Side-chain changes in a minibinder against a Uma2 family endonuclease

The starting design is a 64-residue minibinder that lays two helices and their connecting loop against a Uma2 family endonuclease from Gemmatimonadota. All structures here are computed, and the effects on binding are estimates that have not been tested experimentally.

Target: MPYTQPHPDRTVWTVADLEQLPDDGNRYEILHGELLVKPLPSTGHQRIAIRLSVLAVMWCRAHTGWTVLAPGGVHVSETTWLEPDLAIYAAPESADLSWREMPPPLLVVEVLSPSTRRRDRHRKRPAYLSHGVREVWLVDQGTRSIERWTADSEFPETFRDGISWRTEGTLPPLPISDVELFGPPTT

Starting binder: MSLLEKVQRILERRITPSYRALRLLQAAVSYEASGSEKARQLFEENGIDVDALAAADDPDDFDD

Predicted complex (target, then binder):
């Protein structure tokens, strides 16, 4: 059974169907035709997502021609529409593309919560990678760790002392320390 | 403290969807650089008086 069903008679959801939903204050994703309701973030999840966003915005400002987009969504297909916590694209901000026209992001980041951890790792992560997303990060506040996934490996790399996002060739990396992302360790 | 840093601290205290948070952070950069009217309007739509925030010594007191 679906987690939440605003339209219980519908068996397969499409991106077009999202446009018909009333504005009820919820955010929705579609994963292989299944409608998913995004949970409200905890304060810890919120802080990590905002810190990532600031670091990405600063990096993109320093390296013109690259765009950080708040997720309006990642259009994988008509039956898969995902809203990651952060996505970085190669396309310049001046490009006026529809979400269907956007290339896959270079980087997608999902900040894990207890209620979504299994879905993010086992269902959303493969969907991103099969779409062509180069790198997917799963960020876990509880363990203060980041799993880096790529399409060419069956297993993630796991980082606990910070991570450096490496772009292709000539662009400088974006180093992120564990304290920048997770804040100081609790005492 | 830059406007970006002030907006960051406000957003860390609010429940804000990631898409809206990122748009506000980008707007902070644009507003500080050029006074963008589109950026001001986005702040207004989200209940933020960006000129008052930019003038505030401590953004933690802004929402009082």
């Amino acid at each position: 059974m679906p987690y939440t069903q605003p339209h219980p008679d519908r068996t397969v959801w499409t991106v077009a169907d999202l446009e018909q939903l009333p504005d009820d204050g919820n955010r929705y994703e579609i994963l292989h035709g299944e409608l998913l309701v995004k949970p409200l973030p905890s304060t810890g999840h919120q802080r990590i997502a905002i810190r990532l966003s600031v670091l990405a915005v600063m990096w993109c400002r320093a390296h013109t021609g690259w765009t950080v987009l708040a997720p309006g969504g990642v259009h994988v297909s008509e039956t898969t529409w995902l809203e990651p916590d952060l996505a970085i694209y190669a396309a310049p901000e001046s490009a006026d593309l529809s979400w269907r026209e956007m290339p896959p992001p270079l980087l997608v980041v999902e900040v894990l919560s207890p209620s979504t951890r299994r879905r993010d790792r086992h269902r959303k992560r493969p969907a991103y990678l099969s779409h062509g997303v180069r790198e997917v990060w799963l960020v876990d506040q509880g363990t203060r760790s980041i799993e880096r996934w790529t399409a060419d490996s069956e297993f993630p790399e796991t980082f606990r002392d910070g991570i450096s996002w490496r772009t292709e060739g000539t662009l400088p990396p974006l180093p992120i320390s564990d304290v920048e992302l997770f804040g100081p360790p609790t005492t | 403290m830059s406007l970006l840093e002030k907006v960051q601290r406000i957003l860390e205290r609010r429940i804000t969807p990631s898409y809206r948070a990122l748009r506000l952070l980008q707007a902070a950069v644009s507003y500080e650089a050029s006074g963008s009217e589109k950026a001001r309007q986005l702040f207004e739509e989200n209940g933020i008086d960006v000129d008052a925030l930019a003038a505030a010594d401590d953004p933690d007191d802004f929402d009082d």

The binder's first helix runs L4, Q8 and L11 along target M58, V54 and I50, a hydrophobic stripe on a helix, while E12 forms a salt bridge with target R51. Around the loop, the binder backbone hydrogen-bonds to target Q46. The second helix covers more of that target helix, out to R61, and the neighboring target stretch from V68 to P71. Each round is compared with the reference, meaning the best design so far.

Round 1 makes L22F and L25I in the second helix, after which the target is predicted to be bound better than by the starting design. F22 keeps leucine's contacts with target V68, L69 and A70, I25 keeps those with target S53 and V54, and both now reach target V57. Fuller hydrophobic packing is a plausible reason, though the credit cannot be divided and contacts also shift around the loop. Both changes carry forward.

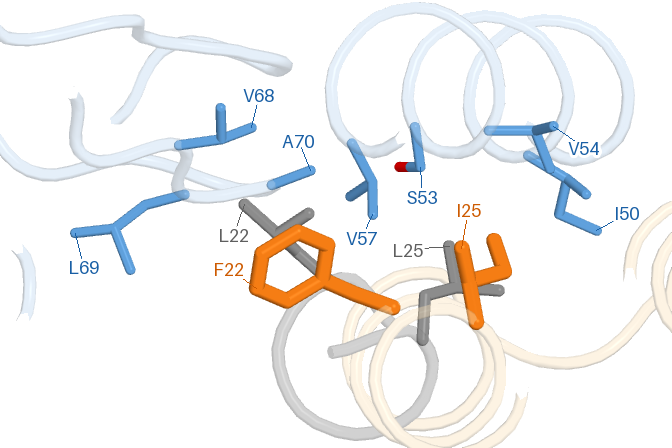
L22F and L25I near target S53, V54, V57 and V68 to A70, with old side chains gray, new ones orange and target residues blue. Only one of the repeated predictions is pictured each time, with dashes for its possible hydrogen bonds; the text counts only contacts that most of the models share.

Round 2 pairs L11W with A21Y, and all told, this variant is expected to bind far more weakly. Both original residues, one on each helix, lie against target I50. The variant has no reliable modeled placement, so I can only infer that two large rings crowd this spot. The reference stays.

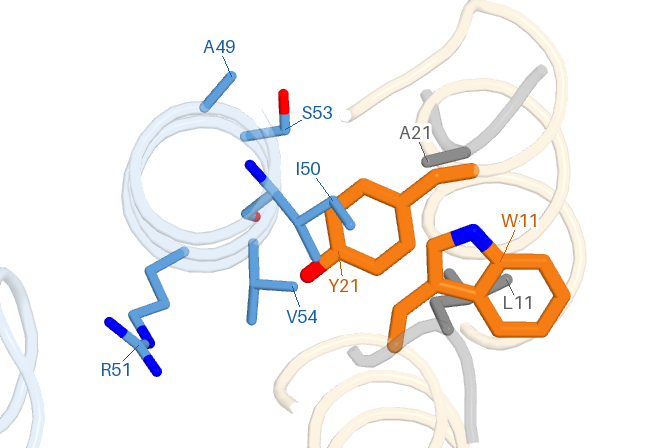
L11W and A21Y laid onto the reference pose, near target A49, I50 and V54.

Round 3 tries L4I and I15L, and predicted affinity rises above the reference. In the first helix, I4 keeps target M58 but lets go of V54. In the loop, L15 keeps target T43 and R47 but loses Q46 in this model. Meanwhile, binder T16 recovers a backbone hydrogen bond to target Q46 that disappeared in round 1. The changed side chains gain no contacts, so the benefit may lie in how the loop settles. Both are kept.

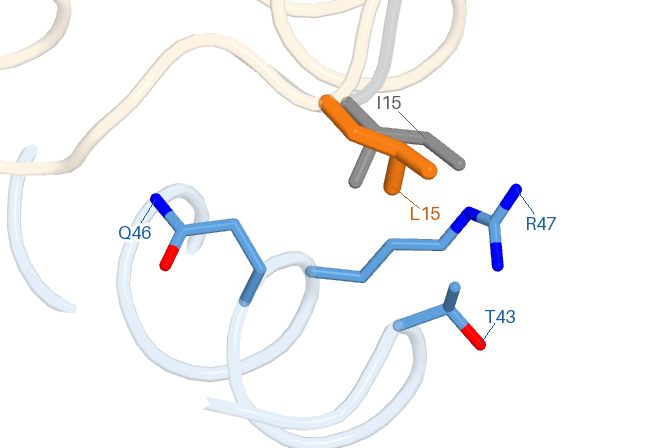
I15L beside target T43, Q46 and R47.

Round 4 brings Y19R and V29L into the second helix, a combination computed to be favorable. In the current reference, Y19 rests on target P71 and R27 and hydrogen-bonds to the latter. R19 retains P71 and forms a salt bridge with target E83, although it sits near the like charge of R27. L29 adds target V57 to valine's contact with R61. Either the charge pair or the longer hydrophobic reach could account for the gain, and both changes join the reference.

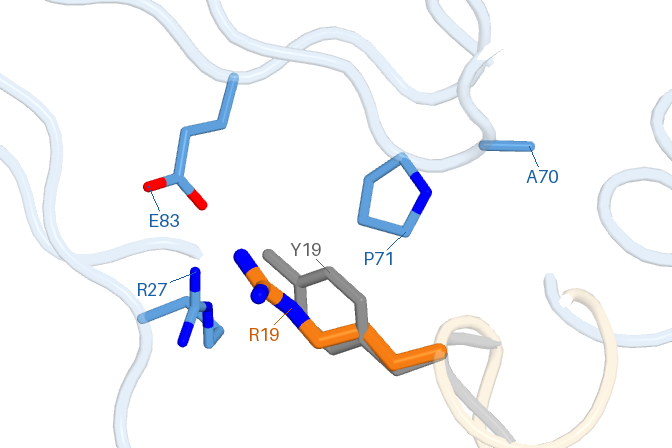
Y19R among target R27, A70, P71 and E83.

In round 5, the binder bearing L15H is predicted to engage the target far less tightly. The reference model here has L15 against target T43, Q46 and R47, whereas histidine touches only T43. Binder T16 and S18 also lose their hydrogen bonds to target Q46. A flat, polar ring seems to seat the loop less well than an aliphatic side chain, and leucine stays.

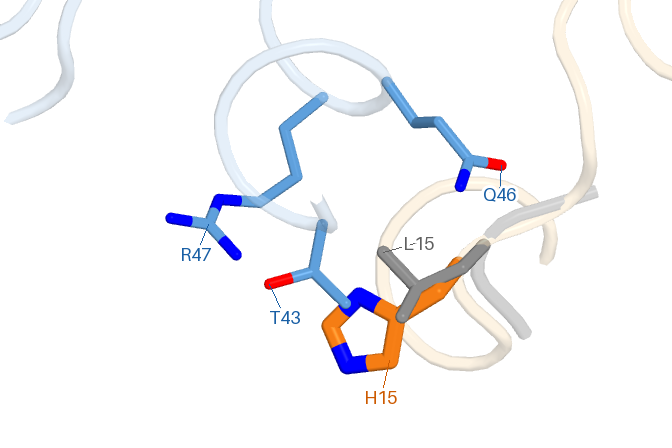
L15H beside target T43, Q46 and R47.

Following S30D in round 6, the target is expected to be bound better than by the reference. Serine at this second-helix position has no consistent partner, while aspartate forms a salt bridge with target R61. Binder L29 slips off target V57, but the added charge pairing apparently outweighs that. D30 carries forward.

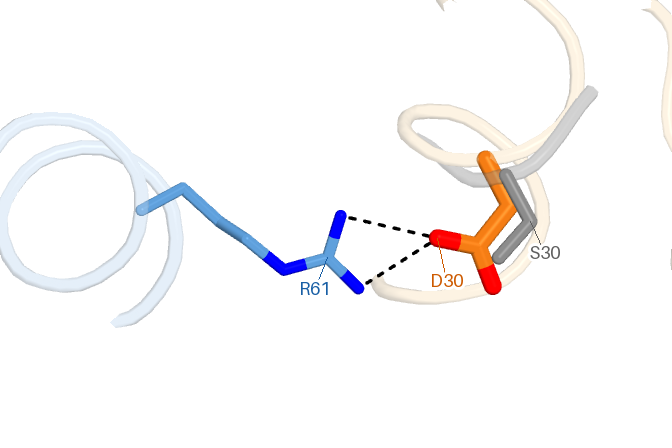
S30D and target R61.

Round 7 combines Q8L and I25Q, and overall the variant is predicted to bind far more weakly. Binder Q8 originally lies on target V54, and I25 on target S53, V54 and V57. No dependable pose emerges afterward. I suspect the cost of burying a polar amide at position 25, but Q8L may contribute. Neither is kept.

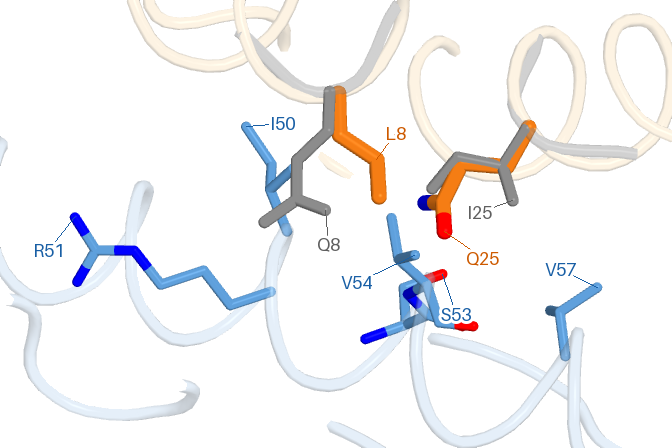
Q8L and I25Q overlaid on the reference pose, with target I50, S53, V54 and V57.

Round 8 makes E5F and S18Q, and predicted affinity stays about level with the reference. Binder E5, in the first helix, has no steady contact, while F5 reaches target V54 and M58. Q18 trades serine's hydrogen bond to target Q46 for one to the backbone of target D85, and also touches A49, A70 and P71. The extra contacts do not explain the flat result, and the reference is unchanged.

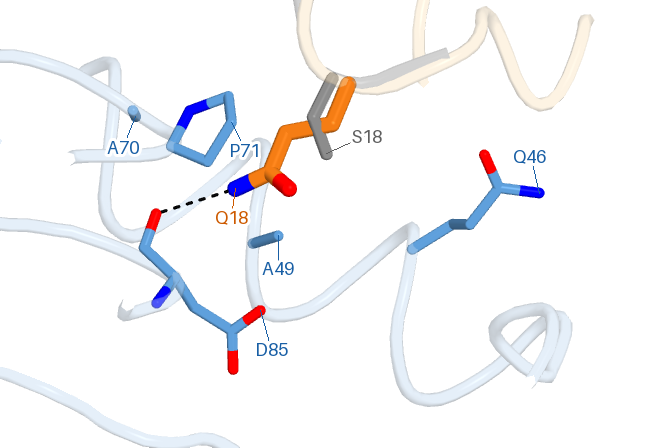
S18Q among target Q46, A49, A70, P71 and D85.

Round 9 pairs E5F with A21S, with essentially no computed effect on binding. This time F5 meets only target M58, and binder position 21 merely grazes target I50 as either alanine or serine. An aromatic ring at position 5 has now brought no net gain in two combinations, which suggests a peripheral site. Both changes are left behind.

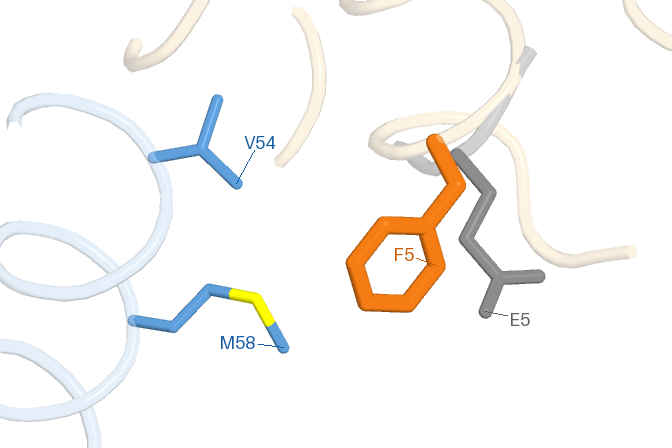
E5F near target V54 and M58.

In round 10, the binder bearing A21S and D57E is modeled to engage the target about as tightly as the reference. S21 brushes target I50 much as alanine does, and binder position 57, in a loop, has no lasting contact with either acid. A small polar group appears tolerable at position 21, but neither change is adopted.

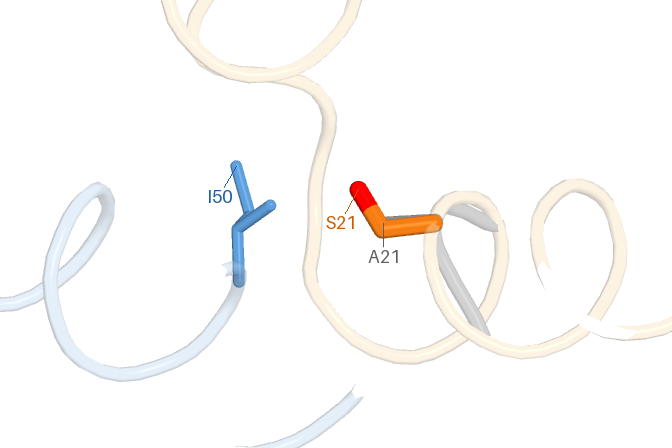
A21S next to target I50.

Following P17G in round 11, the target is predicted to be bound about as well as before. Proline and glycine both only skim target Q46, although binder L15 loses its contact with that residue. The loop does not seem to depend on proline's rigidity. The reference keeps P17.

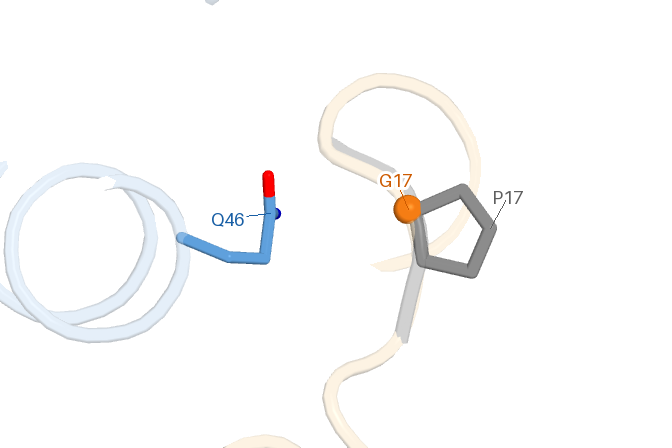
P17G next to target Q46.

Round 12 tries R19Y and D30P, which together are expected to weaken binding greatly. They remove the charges that pair with target E83 and R61, and the variant cannot be placed with confidence. Tyrosine at position 19 is compatible with a bound pose in earlier designs, so proline disrupting the second helix is a reasonable suspect, though it is not tested alone. R19 and D30 stay.

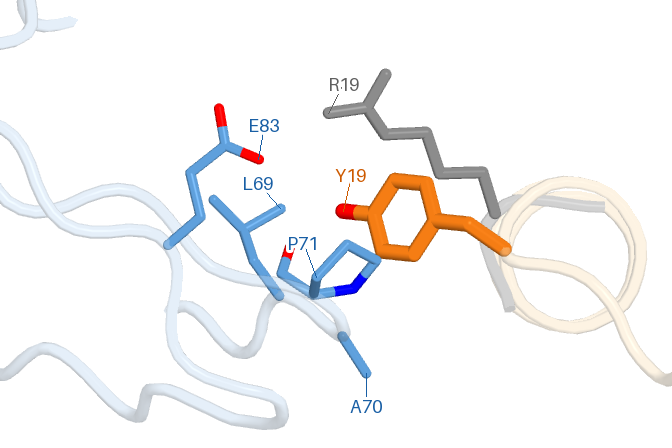
R19Y superimposed on the reference pose, near target L69, A70, P71 and E83.

Round 13 makes E12D and I25R, and predicted affinity sinks far below the reference. Binder E12 lies along target R47, I50 and R51 and pairs with the R51 charge, while I25 covers target S53, V54 and V57. The variant yields no trustworthy pose. Aspartate may be too short for the salt bridge, and arginine would put a bulky, charged group on a largely hydrophobic patch. Both are dropped.

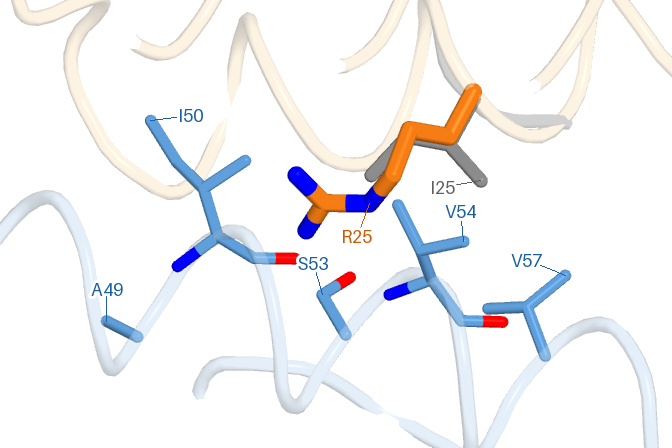
I25R laid onto the reference pose, with target I50, S53, V54 and V57.

Round 14 combines L11G and S18N, computed to be strongly unfavorable. G11 makes a backbone hydrogen bond to target Q46 but has no side chain to cover target I50. N18 exchanges serine's hydrogen bond to Q46 for glancing contacts nearby. Binder I4 and L15 also lose target M58 and T43, respectively. Lost packing and glycine's low helix propensity are likely causes, though N18 may share the blame. The reference stands.

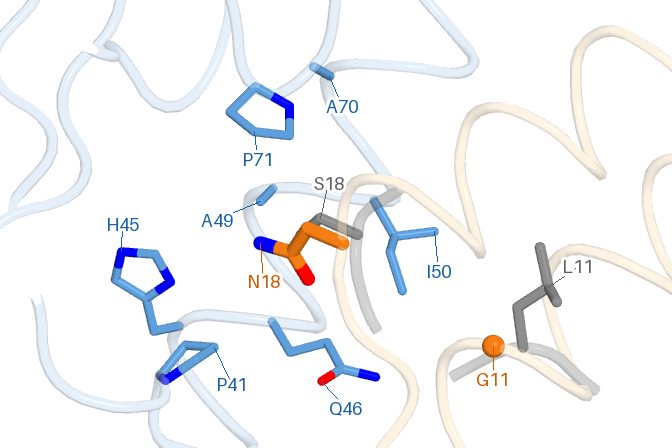
L11G and S18N near target H45, Q46, A49, I50, A70 and P71.

In round 15, the binder bearing F22A is predicted to engage the target far less tightly. Phenylalanine spans target V57, V68, L69 and A70, while alanine hardly reaches target S53. Binder L11 also comes off target I50, and binder R19 loses its salt bridge to target E83. This single change suggests that a large side chain here positions much of the interface. F22 stays.

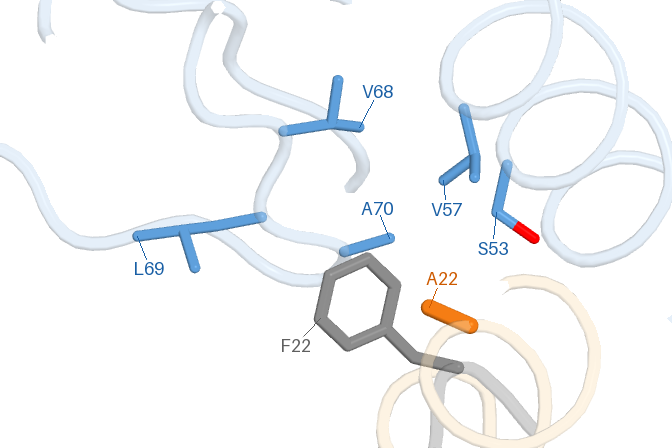
F22A among target S53, V57, V68, L69 and A70.

The best design overall is the one from round 6, carrying L4I, I15L, Y19R, L22F, L25I, V29L and S30D. It is predicted to bind far better than the start, with a confidently modeled interface.

Final binder: MSLIEKVQRILERRLTPSRRAFRLIQAALDYEASGSEKARQLFEENGIDVDALAAADDPDDFDD

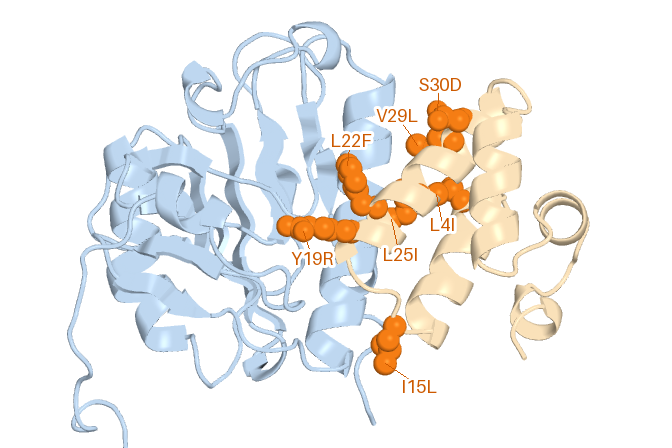
The whole final complex, with the target pale blue, the binder pale orange and side chains that differ from the start as orange spheres.

For this target, the predictions favor a hydrophobic center: phenylalanine at binder position 22 bridging target V57 and V68 to A70, isoleucine at 25 over target V54 and V57, and leucine at 11 on target I50. Aliphatic residues at binder positions 4 and 29 cover target M58. Leucine at 15 appears to seat the loop, with binder T16 and S18 hydrogen-bonding to target Q46. Around that center, the models favor complementary charges, with binder E12, R19 and D30 facing target R51, E83 and R61, respectively.

The predictions argue most directly against alanine at binder position 22 and histidine at 15. Paired changes also caution against polar or charged residues at 25, glycine at 11, large rings at 11 and 21, and proline at 30. The substitutions tried at binder positions 5, 17 and 57 offer no predicted gain.